Nanobody mutations against a Streptomyces DUF4982 domain-containing protein

An arginine stood out among the mostly small, uncharged residues of this site on a DUF4982 domain-containing protein from Streptomyces. The binder was a nanobody, and its residues, like the target's, are numbered sequentially along the chain shown. No experiment stands behind the structures or binding outcomes described here; all are predictions.

Target sequence: MGPRHHFHLDARGHSVTVNVEGRRRGAVELLIDGKETGRADLRGRRPLLLCGELPTDPPVTVTVDVTLEPGAPRCVAVIDGAATPMPARPF

Starting nanobody: QVQLQESGGGLVQAGGSLRLSCAASGSISSIDGPGWYRQAPGKQREFVAISLPHRTYYAGSVKGRFTISRDNAKNTVYLQMNSLEPEDTAVYYCNVESARNEYWGQGTQVTVSA

In silico complex, binder last:
Amino acid sequence: MGPRHHFHLDARGHSVTVNVEGRRRGAVELLIDGKETGRADLRGRRPLLLCGELPTDPPVTVTVDVTLEPGAPRCVAVIDGAATPMPARPF
Amino acid sequence: QVQLQESGGGLVQAGGSLRLSCAASGSISSIDGPGWYRQAPGKQREFVAISLPHRTYYAGSVKGRFTISRDNAKNTVYLQMNSLEPEDTAVYYCNVESARNEYWGQGTQVTVSA
């Protein structure tokens, strides 16, 4: 049971969620409309990029950049080349 | 515990340049994830730029014209704004994190005349 962080935004009528469990030894999950479409281990201090798609017509690529350190975890979504910081959400 | 003060705003003609500064004071151990946001009258605050340890991101509307930078020795964050357009008129706010707490400045007005 490590720290858990939850980031969320709505884009193009769909939900984008990033869940982070733990810090250096945890996992990151990317969910589109509540369905997990990506996952990675958050090992060491490496920046982590995860990719998914919004199910639009045509589909739009979503890239999330997850940074755990220094400071509190941060998440930036890039959608159609436009970057948006993702707000953290309470459980 | 940390205070942020923006400066460098003002009135400028379209095509001009301004450099905004955000000086952090108080009990500062570090400046993490420095960023700039702006709010035009009657609109929601929008993202402009953020500097992460591995990558810098810009809003699409300012990419190529604005550059975020920092001077860690002075605990100061900058936004260089070139090729300003009337649509860039807004109050600009800096945002930083220090010791896992988020801080915002009071804002500095930028007005770009045609």

That arginine, target R74, formed a salt bridge with E97 in the binder's CDR3, and binder D32 and R100 rested on the adjacent target loop of P70, G71 and A72. In CDR2, binder P53, H54 and Y57 met the target's strands around D65 and T67, while framework F47 lay against target A83 and P85. Each round mutated the best design so far, called the incumbent.

Round 1. When D32F was put into the binder, predicted affinity for the target fell sharply. The CDR1 aspartate had rested against target P70, whereas the phenylalanine variant could not be placed reliably on the target. Aromatic rings often stack well on proline, so the difficulty may have been fitting a large ring into these particular surroundings. The starting design remained the incumbent.

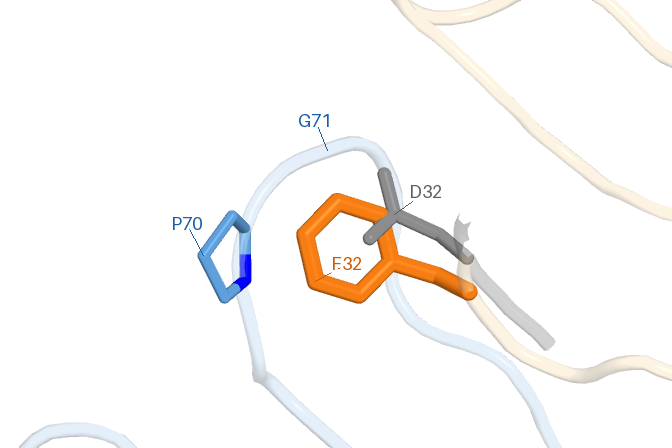
D32F beside target P70 and G71, with the old side chain in gray, the new one in orange and target residues in blue. The close-ups each come from a single predicted structure, whose polar contacts are dashed; a bond that most other predictions lack is treated as absent in the text.

Round 2. The binder bearing R55E was predicted to stick far less well than the incumbent. R55, in CDR2, had only grazed target L49 and D65, yet the variant had no dependable binding position. Charges act beyond direct contact, and a glutamate near target D65 plausibly turned attraction into repulsion. The arginine was kept.

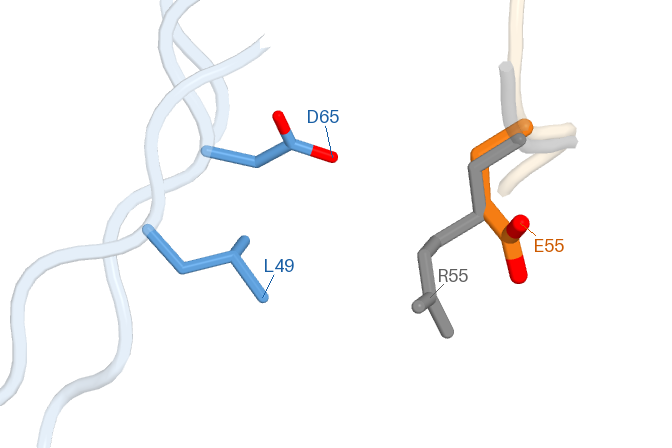
R55E with target L49 and D65.

Round 3. The modelled interface for Y57L came out much worse than the incumbent's. This CDR2 tyrosine had hydrogen-bonded to target D65 and lain across D65, V76, V78 and A83; with leucine, the binder's placement became uncertain. Leucine is hydrophobic too, but lacks the broad ring and the hydroxyl, which probably suited a nonpolar patch with an acid at its edge. Tyrosine stayed.

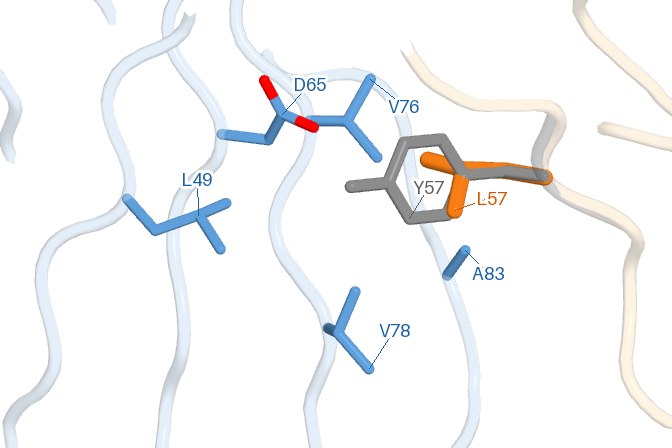
Y57L laid onto the earlier design's pose, with target L49, D65, V76, V78 and A83.

Round 4. Putting I50L into the binder raised its predicted affinity. Isoleucine and leucine at this CDR2 position both made only glancing contact with target R74 and V76, so the contacts did not explain the gain. Moving the side chain's branch away from the backbone may have eased local packing. The I50L design became the incumbent.

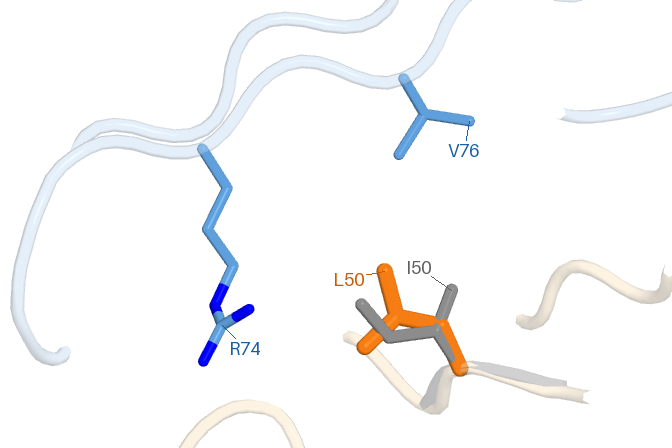
I50L near target R74 and V76.

Round 5. The binder bearing D32F/L52F/E97R was expected to hold the target far more weakly than the incumbent. Binder D32 had touched target P70, and L52 in CDR2 had brushed T67, R74 and V76. Binder E97 had fitted against target G71 and A72, hydrogen-bonded to the A72 backbone and paired with R74. No convincing complex emerged afterward. Facing R74 with another arginine was a plausible cause, though the mutations could not be judged separately. All three were dropped.

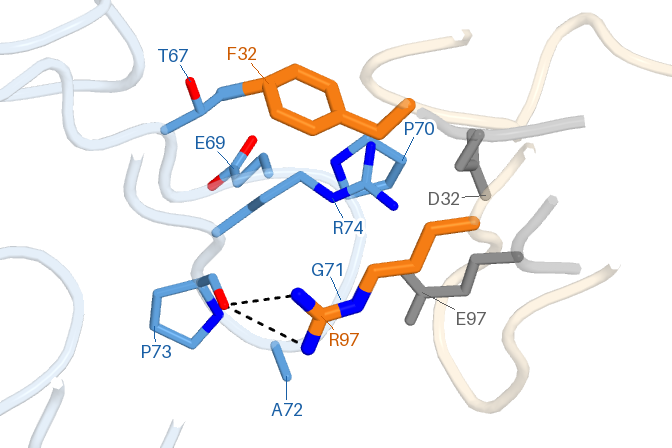
E97R and D32F with target T67 and the stretch from E69 to R74.

Round 6. The computed interface for D32F, now on the I50L background, was far poorer than the incumbent's. As in round 1, the aspartate's contact with target P70 gave way to an unreliable model of the complex. Leucine at binder position 50 was evidently not enough to accommodate the ring, and the incumbent stood.

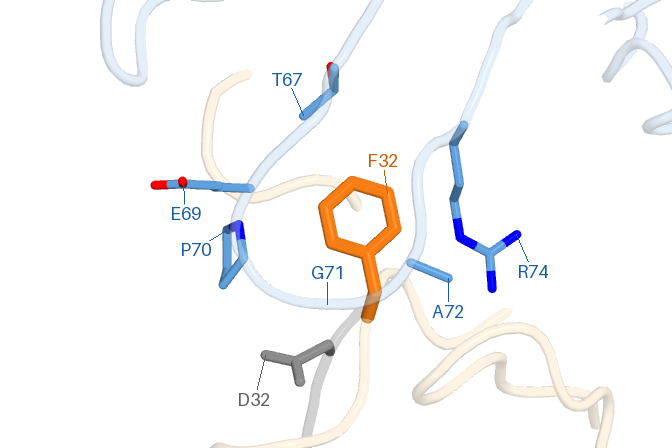
D32F among target T67, E69, P70, G71, A72 and R74.

Round 7. With H54F in the binder, predicted affinity dropped steeply. The CDR2 histidine had sat against target P47, D65 and T67 and hydrogen-bonded to D65, while the variant found no trustworthy position. Phenylalanine kept a flat ring but removed its nitrogens, which may have left the target's carboxylate covered without a polar partner. The mutation was discarded.

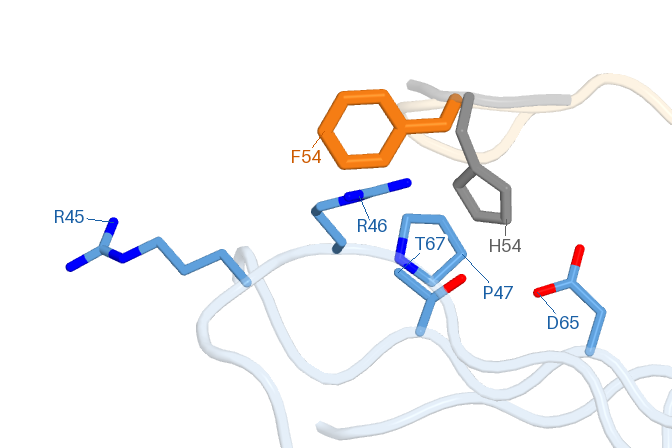
H54F with target R45, R46, P47, D65 and T67.

Round 8. The binder bearing L52T/R55A/Y57Q was predicted to stick much less well than the incumbent. Within CDR2, L52 had skimmed target T67, R74 and V76, R55 had skimmed L49 and D65, and Y57 had covered the nonpolar patch while bonding to D65. The variant's contacts could not be established. Rounds 2 and 3 made the lost charge and ring reasonable suspects, but neither was isolated here. Nothing was carried forward.

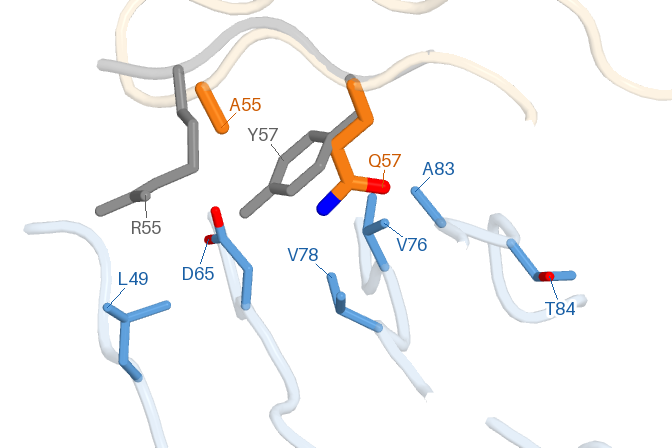
Y57Q and R55A laid onto the earlier design's pose, with target L49, D65, V76, V78, A83 and T84.

Round 9. The modelled interface for N95S was far worse than the incumbent's. N95, at the base of CDR3, had made no lasting contact with the target, yet the serine variant could not be positioned with confidence. The contacts offered no explanation, although the asparagine might have helped support the binder's own loops. It was retained.

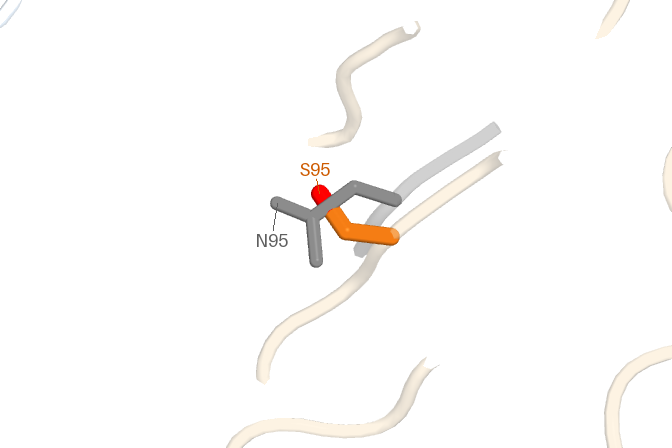
N95S, with no target residue close enough to be drawn.

Round 10. When S29G/D32F/P53G went into the binder, predicted affinity rose. Position 29 in CDR1 had no steady target contact before or after. F32 lay against target P70 as the aspartate had, while position 53, whose proline had by now also touched P70, lost its contact. Elsewhere, binder H54 let go of target P47 and D65, binder Y58 gained a backbone-to-backbone hydrogen bond with target A83, and framework K63 gained a hydrogen bond to the backbone of target G81. Since D32F alone had fared badly on this same incumbent, one or both glycines apparently changed the result. Removing the rigid proline may have made room for the ring, but no variant tested that separately. All three mutations joined I50L in the new incumbent.

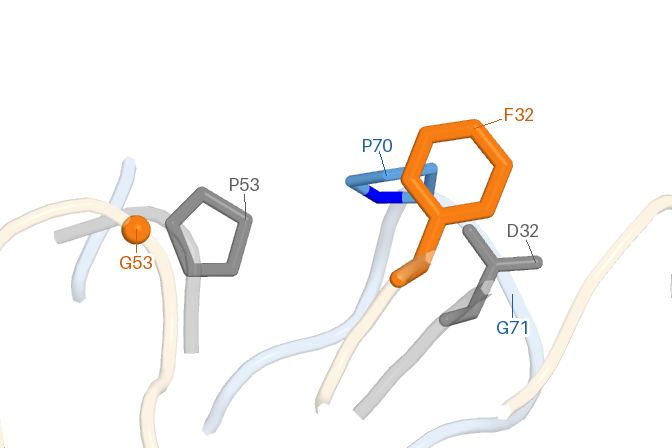
D32F and P53G with target P70 and G71.

Round 11. The binder bearing R100T was expected to bind far more weakly than the incumbent. In CDR3, R100 had been hydrogen-bonding to the backbone of target G71; the threonine variant lacked a credible bound arrangement. Its short, branched side chain probably could not span the same distance to the loop. Arginine stayed.

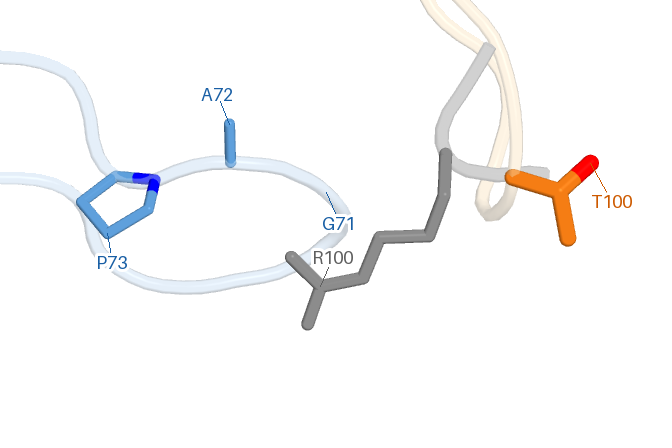
R100T beside target G71, A72 and P73.

Round 12. The computed interface for E97Q fell well below the incumbent's. Binder E97 had nestled against target G71 and A72, bonded to the A72 backbone and formed the salt bridge with R74. With glutamine, the binder's position was unresolved. Because glutamine keeps roughly the same size and can still hydrogen-bond, this round pointed to the negative charge more cleanly than round 5 had. Glutamate was kept.

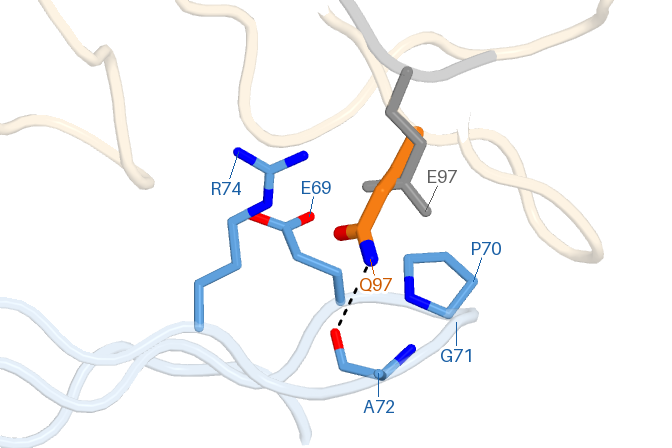
E97Q with target E69, P70, G71, A72 and R74.

Round 13. Introducing F32L/G33R/Y58H greatly lowered predicted affinity. Binder F32 had leaned on target P70, G33 in CDR1 had hydrogen-bonded through its backbone to target R74, and Y58 in CDR2 had paired backbones with target A83. No reliable complex remained to inspect. A bulky positive residue beside R74 could have caused crowding and repulsion, but either of the other mutations might also have contributed. The set was rejected.

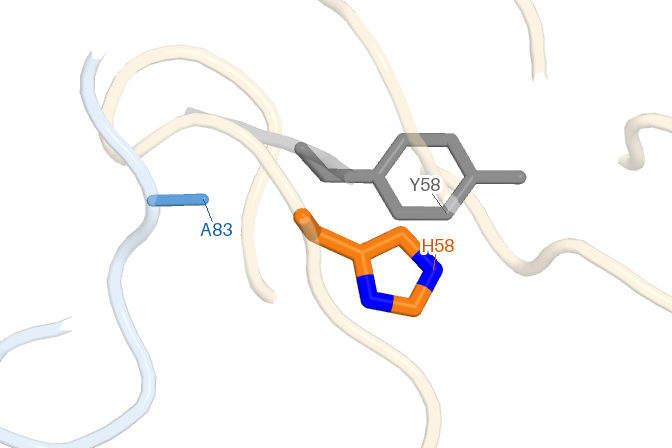
Y58H with target A83.

Round 14. The binder bearing F32A was predicted to stick far less well than the incumbent. The phenylalanine had pressed against target P70, and trimming it to a methyl group left the binding position in doubt. This single mutation suggested that the ring, unhelpful in earlier backgrounds, now supplied useful contact surface. F32 remained.

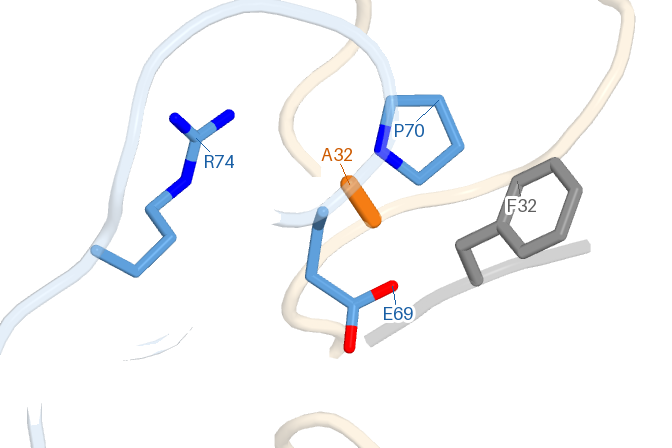
F32A near target E69, P70 and R74.

Round 15. The modelled interface for F32G was much poorer than the incumbent's. Glycine removed the whole side chain that had met target P70, and the variant could not be seated convincingly. Extra CDR1 flexibility might have hurt, but the missing ring was the simpler explanation, since it also fitted the alanine result. The incumbent was unchanged.

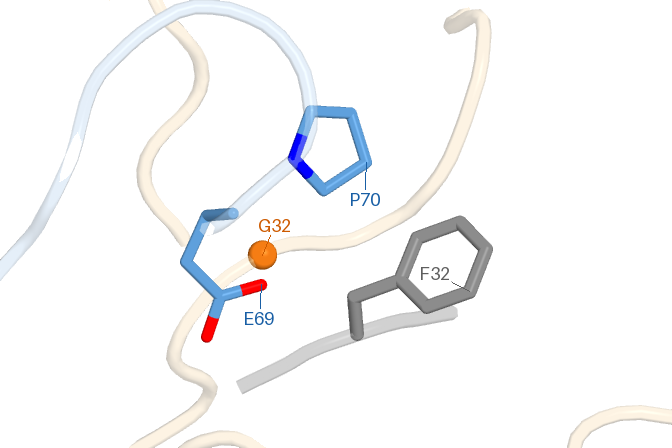
F32G with target E69 and P70.

Round 16. When G33A was put into the binder, predicted affinity increased. The glycine had met target R74 through a backbone hydrogen bond, whereas alanine sat directly against that residue. Arginine offers a long hydrocarbon stem as well as a charge, so a methyl group may have filled a small gap beside it, perhaps also steadying CDR1. This design became the incumbent.

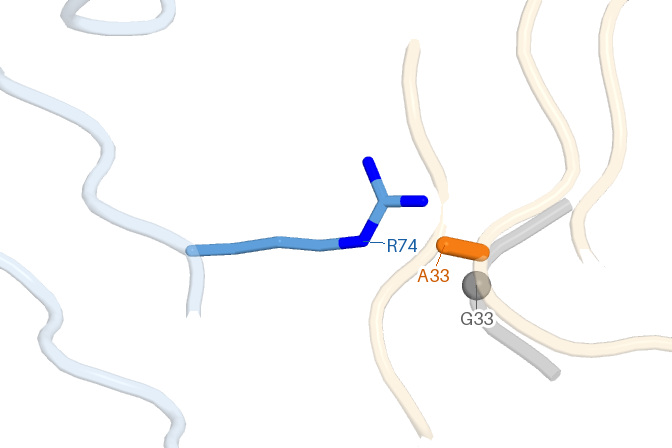
G33A beside target R74.

Round 17. The binder bearing L52R was expected to hold the target much more weakly than the incumbent. The CDR2 leucine had made only light contact with target D65, T67, R74 and V76, and the arginine variant had no well-defined placement. Any attraction to target D65 was perhaps outweighed by added length and positive charge near R74. Leucine was retained.

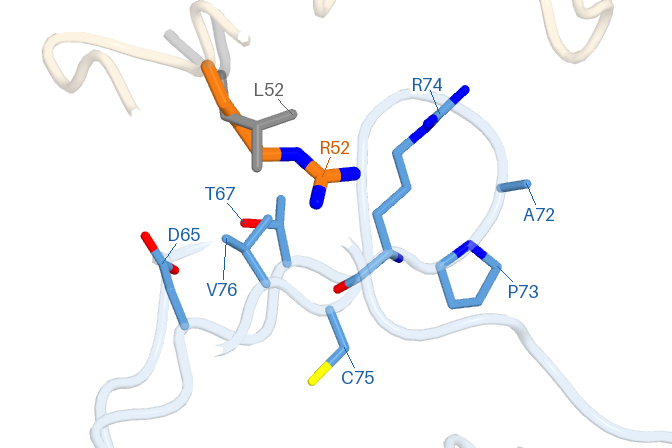
L52R among target D65, T67, A72, P73, R74, C75 and V76.

The best design overall came from round 16 and carried S29G/D32F/G33A/I50L/P53G. It was predicted to bind far better than the starting nanobody, although confidence in its modelled interface was only moderate.

Final nanobody: QVQLQESGGGLVQAGGSLRLSCAASGSIGSIFAPGWYRQAPGKQREFVALSLGHRTYYAGSVKGRFTISRDNAKNTVYLQMNSLEPEDTAVYYCNVESARNEYWGQGTQVTVSA

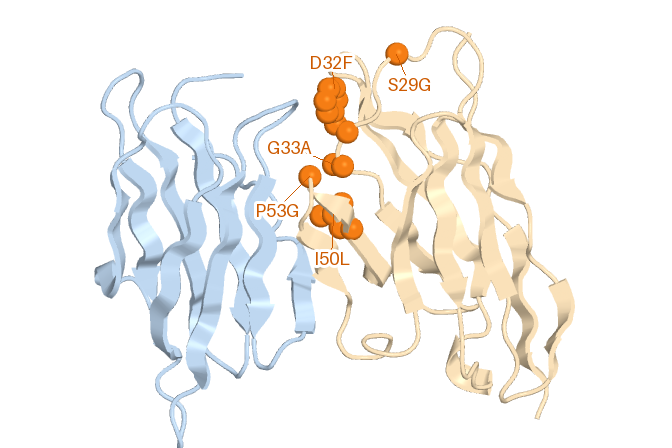
The whole final complex, with the target in pale blue, the binder in pale orange and side chains that differ from the start as orange spheres.

The predictions favored a binder that engaged both the target's loop and its strands. At the loop, that meant a negative charge at binder position 97 for target R74, a small alanine at 33 against the same arginine, and phenylalanine at 32 on target P70, a ring accepted only alongside S29G/P53G.

On the strands, they favored tyrosine at binder position 57, to cover target V76, V78 and A83 while bonding to D65. They also favored a positive residue at 55, where arginine ended up salt-bridged to target D65, hydrogen-bonded to T67 and resting on P47. Binder F47 covered target A83 and P85, and binder Y58 and K63 bonded to the target backbone at A83 and G81. Leucine was preferred to isoleucine at binder position 50.

The binder changes to avoid, by these predictions, were neutralizing E97, placing an acid at 55 or an arginine at 52, and removing the ring at 57 or, once established, at 32. Phenylalanine at 54, serine at 95 and threonine at 100 were also disfavored in the backgrounds tried, and having little contact with the target did not make a position safe to change.